# Editing a minibinder against a FeoA-like protein

The target is a ferrous iron transporter FeoA-like domain-containing protein, or possibly one domain of it.

Target sequence: MVVSLTDIKSGSKVRVARIRGGLGIRQRLSCLGIHPGDIMLLQKSGFMKGPVLVNIHGNQVALGRGIATKILVEVE

Starting binder: DFERRFERFARRIKRRYGVDLVLVRDEDGNYDVVFKDQLAARLARRGMSPEEREASVERLARIAEEAQRMLEQLLREAAQQ

The two are predicted to dock like this:
């Protein structure tokens, strides 16, 4: 089941299924190690808004909520 | 202008907190930001206690919230020109 990263609760391990958006967004996220197939640990997600914090490849990354919405994931 | 002002802000945040801010523009022209915590990466290589991990997450959350408010302000100012 594929859902937006913004729908995942803290503590979940997820796999990136697909990234919505243009080449610019996908290339920028790729530089951070975020591609389809990569595993992330969701560390914190604000209740109504605010950045979404993940750990990917050992790096702690906070994603603006607009970008996080475009990252579609499957719970592992 | 907006991108130049954002870069000055990003440099200040990196200097003060060790957090890299990356500006992302989508195909519709909307801006958003991504934050990479360089200090947390260095500490993770040495191992973090659960307490240190929680503090690191909370620290980045506060920085990211401040940066998002600043981005919204800069965008409002740009829209008035």
């Amino acid at each position: 089941m594929v859902v937006s990263l913004t729908d995942i609760k803290s503590g979940s391990k997820v796999r990136v299924a697909r990234i919505r958006g243009g080449l610019g967004i996908r290339q920028r996220l790729s530089c951070l190690g975020i591609h389809p197939g990569d595993i992330m640990l969701l560390q914190k997600s604000g209740f109504m808004k605010g950045p979404v914090l993940v750990n990917i490849h050992g790096n702690q990354v906070a994603l603006g909520r607009g970008i996080a919405t475009k990252i579609l994931v499957e719970v592992e | 202008d907006f991108e130049r002002r954002f870069e000055r802000f990003a440099r200040r945040i990196k200097r003060r907190y060790g957090v890299d801010l990356v500006l992302v523009r989508d195909e519709d022209g909307n801006y958003d930001v991504v934050f990479k915590d360089q200090l947390a990466a260095r500490l993770a290589r040495r191992g973090m206690s659960p307490e240190e991990r929680e503090a690191s997450v909370e620290r980045l959350a506060r920085i990211a919230e401040e940066a998002q408010r600043m981005l919204e302000q800069l965008l409002r100012e740009a829209a008035q020109q």

The site centres on the target strand N59 to L63. Target helix residues I25, R28, L32, I67 and K70 lie on one side, and target Q43, K44, P51 and L53 on the other. The binder pairs its second strand with the central strand, while its first strand and third helix cover the flanks.

All structures and binding effects described here are computed predictions, not measurements. Residues belong to the binder unless marked as the target's, and the starting binder is the first working design.

## Trial 1: D37Q

D37Q comes out behind in the prediction. On the second strand, D37 pairs backbones with target Q60 and also hydrogen-bonds to it through a side chain. With the longer, neutral glutamine, the binder cannot be placed reliably, suggesting that a short carboxylate suits this spot.

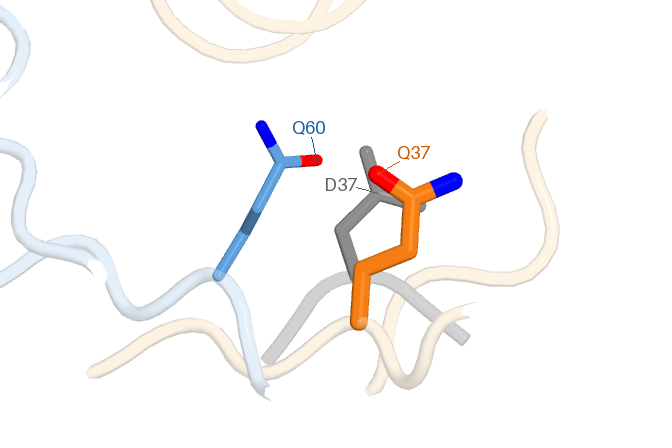
D37Q beside target Q60, with the old side chain gray, the new one orange and the target blue. Only one of the repeated predictions is pictured each time, with dashes for its possible hydrogen bonds; the text counts only contacts that most of the models share.

## Trial 2: D32G

D32G ranks worse. D32, on the second strand, rests against target G64 and I67 and hydrogen-bonds to the backbone of target G66 and I67. Aspartate is well suited to the exposed amides at the start of a helix. Glycine has no side chain to meet them, which may explain the uncertain docking.

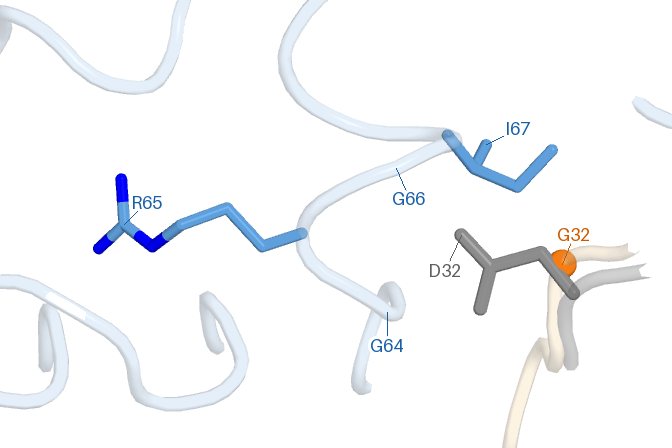
D32G with target G64, R65, G66 and I67.

## Trial 3: V22S

V22S comes out ahead and enters the working design. Both valine and serine at this first-strand position lie against target R28, and K36 gains a contact with target L32. A small hydroxyl is plausibly a better neighbour for arginine's charged end than valine's methyl groups.

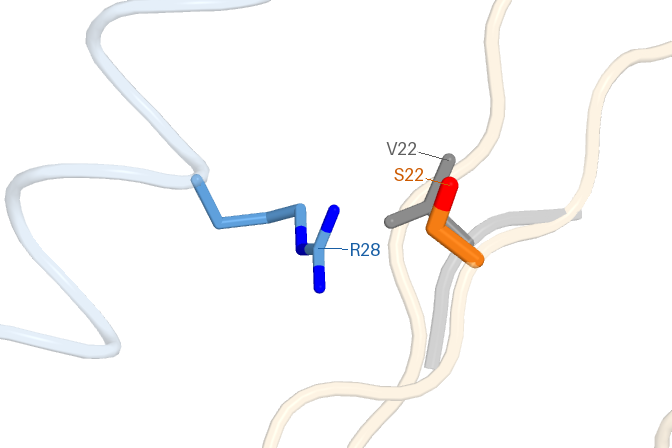
V22S next to target R28.

## Trial 4: K36G

With K36G, the binder ranks worse. The second-strand lysine lies against target L32 and N59, whereas glycine only grazes target Q60 and V61. D37 and S56 also lose hydrogen bonds to target Q60. Glycine probably both removes packing surface and loosens the strand.

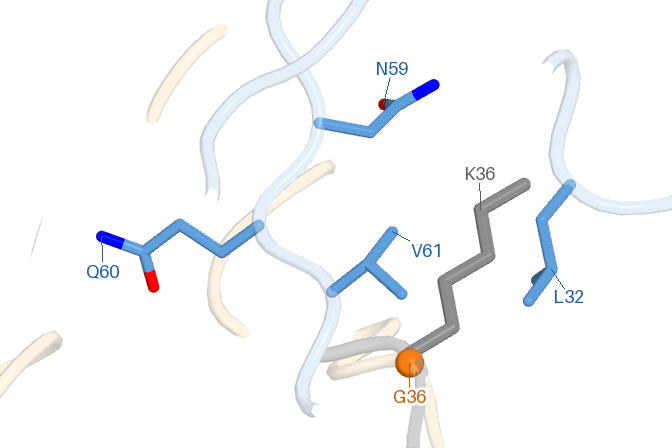
K36G among target L32, N59, Q60 and V61.

## Trial 5: R25I

The prediction puts R25I behind. The first-strand arginine has no lasting target contact, and isoleucine merely brushes target I25. The losses lie elsewhere: D26's salt bridge to target K70, a D37 hydrogen bond to target Q60, and E65's contact with target P51. The edit may shift how the binder sits.

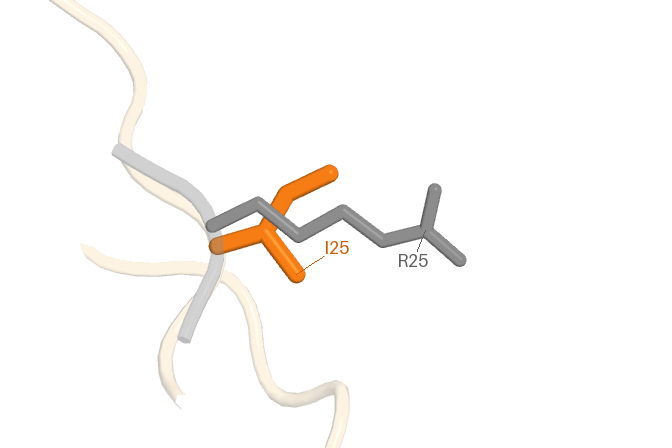
R25I, with no target residue near enough to draw.

## Trial 6: D26W

D26W ranks far worse. On the first strand, D26 touches target I25 and forms a salt bridge with target K70. Tryptophan leaves the complex without a dependable arrangement, perhaps through lost charge, added bulk or both.

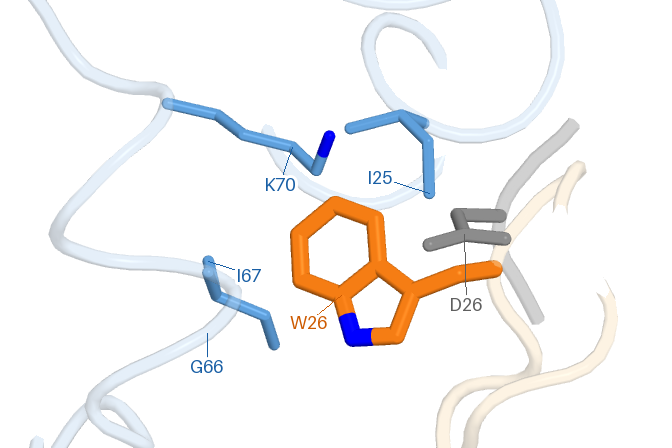
D26W with target I25, G66, I67 and K70.

## Trial 7: D32I

D32I falls far behind the working design, and its placement is uncertain. Isoleucine might offer hydrophobic contact to target I67, but it cannot reproduce aspartate's hydrogen bonds to the target backbone. Covering those amides without a partner is likely costly.

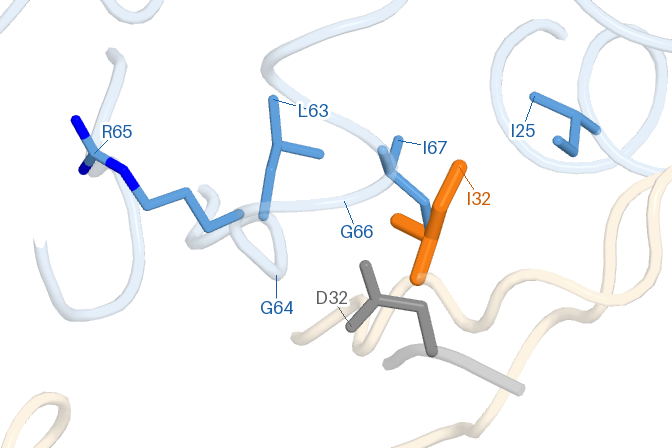
D32I laid onto the earlier design's pose, near target I25 and L63 to I67.

## Trial 8: D32W

D32W also ranks far worse. Aspartate's fit against target G66 and I67 gives way to an unsettled complex. Tiny, branched and aromatic replacements all trail, which points to the carboxylate as the missing feature, with bulk perhaps adding to the cost.

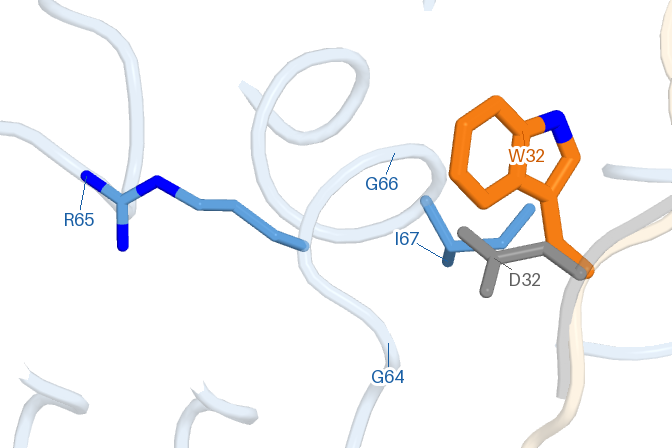
D32W beside target G64 to I67.

## Trial 9: V57S

V57S comes out behind. Valine on the third helix sits against target Q43 and K44, while serine instead hydrogen-bonds to target Q60. D37 and S56 lose hydrogen bonds to that glutamine, and E58 loses its salt bridge to target K44. The new bond seems a poor trade for the packing and polar network.

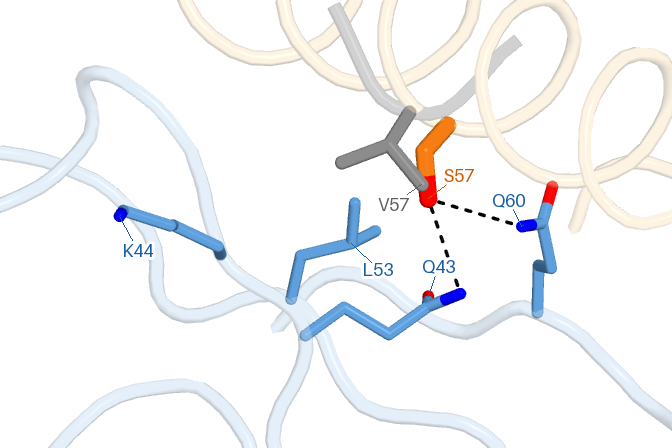
V57S with target Q43, K44, L53 and Q60.

## Trial 10: L23N+D37L+E58W+Q68E

Together, L23N+D37L+E58W+Q68E rank far worse, with no trustworthy binding geometry. L23 and Q68 only skim the target beforehand, but D37 bonds to target Q60 and E58 pairs with target K44. Losing these carboxylates is a plausible cause, though no edit is isolated.

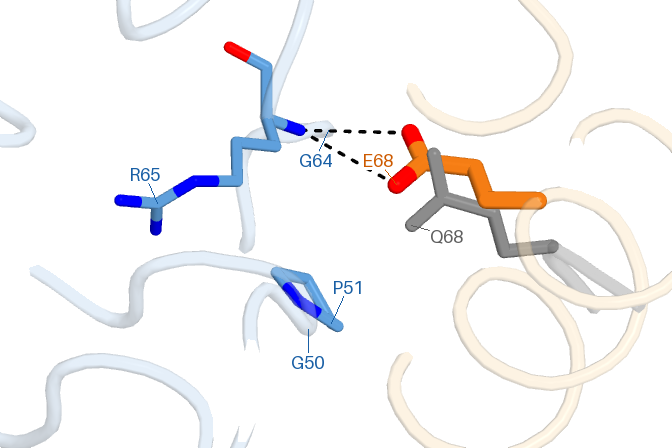
Q68E near target G50, P51, G64 and R65.

## Trial 11: L23F+A40R+A41R+E58K

L23F+A40R+A41R+E58K comes out behind in the prediction. Position 23 still only grazes target R28. On the second helix, R40 gives up alanine's contact with target Q60 and just reaches target G58, while R41 finds no steady partner. K58 loses the salt bridge to target K44. Hydrogen bonds from D37 and S56 to target Q60 disappear, as does L60's contact with target L53. The cost cannot be assigned to one edit.

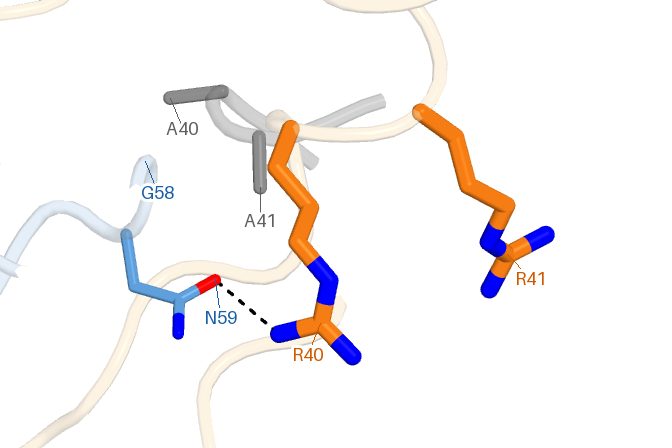
A40R+A41R near target G58 and N59, with the old binder laid onto the new pose.

## Trial 12: F35I

F35I ranks far better and joins V22S in the working design. Both residues pair backbones with target A62, and isoleucine actually drops phenylalanine's packing against it, so the contacts do not explain the gain. One possibility is that a beta-branched side chain, which favours strands, steadies the binder's second strand.

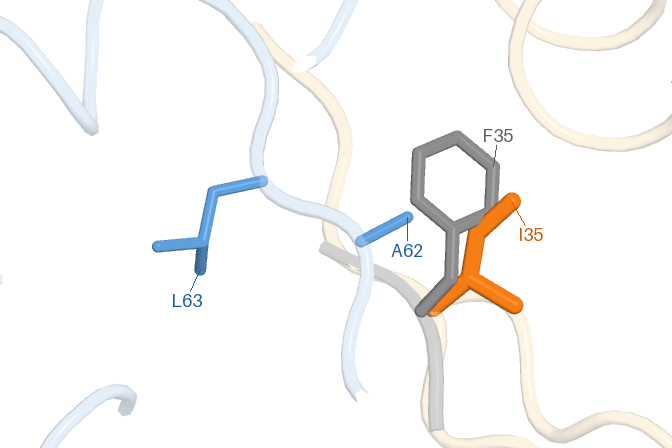
F35I opposite target A62 and L63.

## Trial 13: D32Y+K36L+A41Q+L60Y

The combination D32Y+K36L+A41Q+L60Y lands far behind, and the binder finds no convincing position. It replaces the aspartate that bonds to the target backbone, the lysine against target L32 and N59, a peripheral alanine, and the leucine covering target L53 and Q60 to A62. Earlier trials make D32Y a suspect, but the others may contribute.

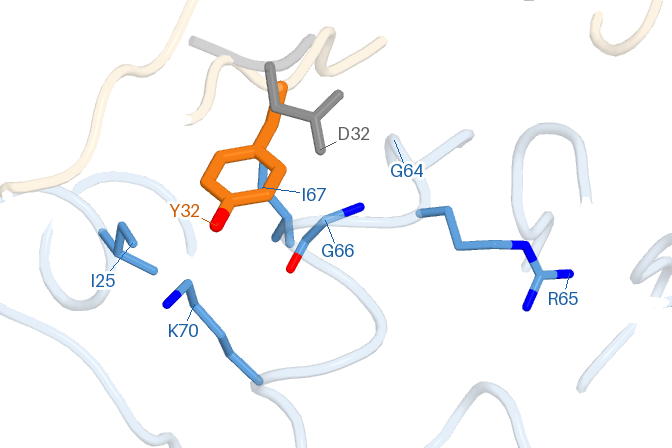
D32Y laid onto the earlier design's pose, near target I25, G64 to I67 and K70.

## Trial 14: L60E

L60E ranks far worse. Glutamate on the third helix keeps leucine's contacts with target L53 and Q60 but no longer packs against target V61 and A62. It hydrogen-bonds to target Q60 and the backbone of target A62. E27 gains a salt bridge to target K70, and D37 shifts its contacts to target N59 and the backbone of target Q60. Meanwhile A40 loses its packing, and S56 a hydrogen bond, with that glutamine. The new polar contacts apparently cannot repay burying a charge on a largely hydrophobic patch.

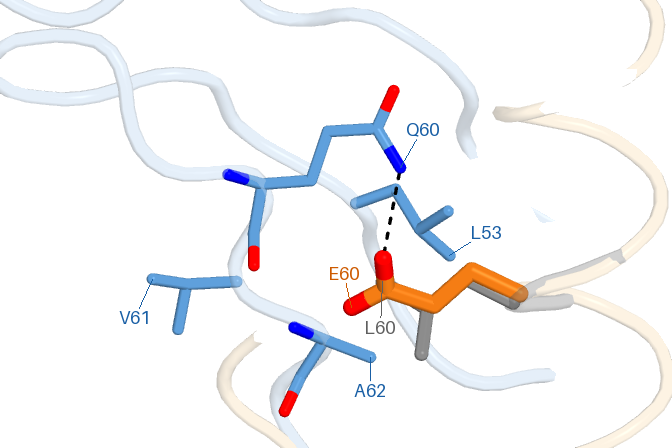
L60E with target L53, Q60, V61 and A62.

## Trial 15: F9Y+R12E+V33I+V34I

F9Y+R12E+V33I+V34I comes out ahead, and all four edits are carried forward. First-helix positions 9 and 12 have no steady target contact before or after. I33 keeps the backbone bond to target G64, while I34 retains target L32 and L63 and now also reaches target I67. K36, A61 and E65 lose contact with target L32, L53 and P51, respectively. Fuller hydrophobic packing by I34 may help, but it is not tested alone.

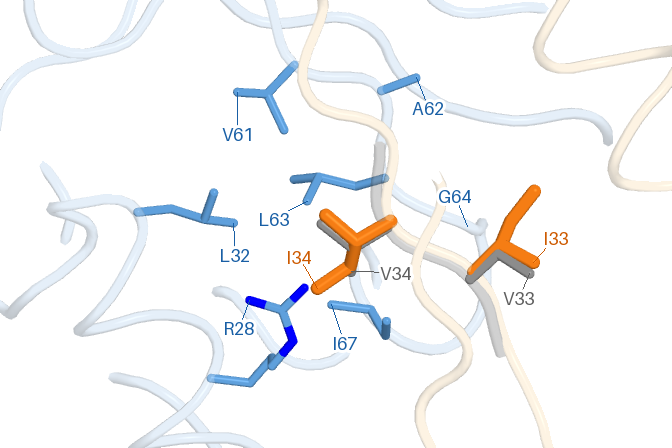
V33I+V34I with target R28, L32, V61 to G64 and I67.

## Trial 16: I33Q

I33Q ranks far worse than the working design. I33 pairs backbones with target G64, a bond glutamine could make in principle, yet the variant has no reliable docking. Valine and isoleucine both support this pairing, so a branched hydrophobic residue probably helps hold the strand in shape.

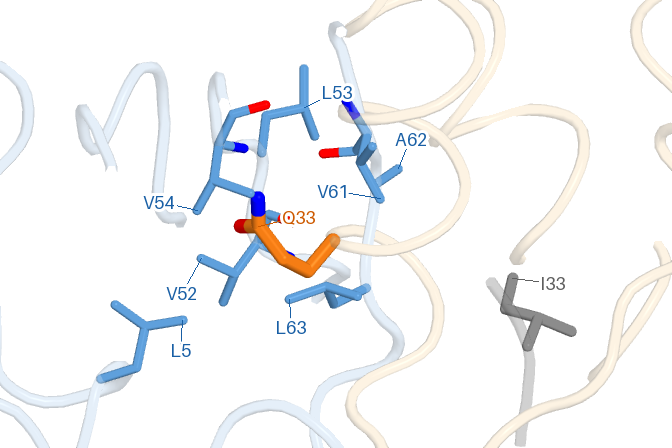
I33Q laid onto the earlier design's pose, near target L5, V52 to V54 and V61 to L63.

## The final design and what the target wants

The best design comes from trial 15. It carries F9Y+R12E+V22S+V33I+V34I+F35I, ranks far better than the start and has a confidently predicted interface.

Final binder: DFERRFERYAREIKRRYGVDLSLVRDEDGNYDIIIKDQLAARLARRGMSPEEREASVERLARIAEEAQRMLEQLLREAAQQ

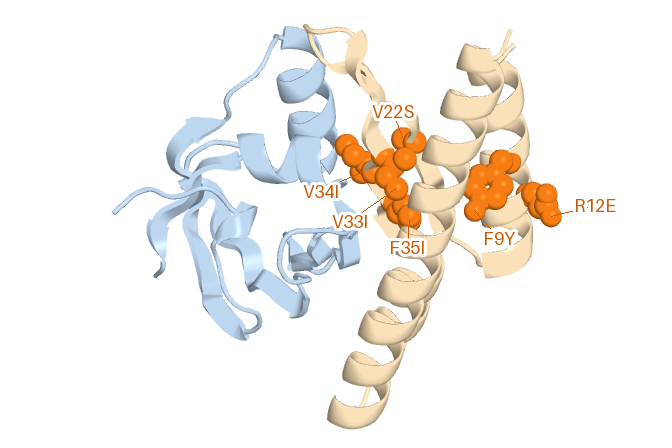
The final complex, with the target pale blue, the binder pale orange and side chains changed from the start as orange spheres.

The predictions favour a binder strand whose positions 33, 35 and 37 pair with the backbone of target G64, A62 and Q60. Branched hydrophobic residues suit positions 33 to 35, with the clearest evidence for isoleucine at 35. Aspartate is preferred at both ends: D32 for the backbone of target G66 and I67, and D37 for target Q60.

On the flanks, they favour hydrophobic V57 and L60 against the target's strands, and a small polar residue at 22, where serine finally hydrogen-bonds to target R28. Acidic partners appear to suit the target's lysines: E58 meets target K44, and E27 takes over from D26 at target K70.

The predictions argue against replacing D32 or D37, and against tryptophan at 26, isoleucine at 25, glutamine at 33, glycine at 36, or trading the packing at 57 and 60 for extra hydrogen bonds.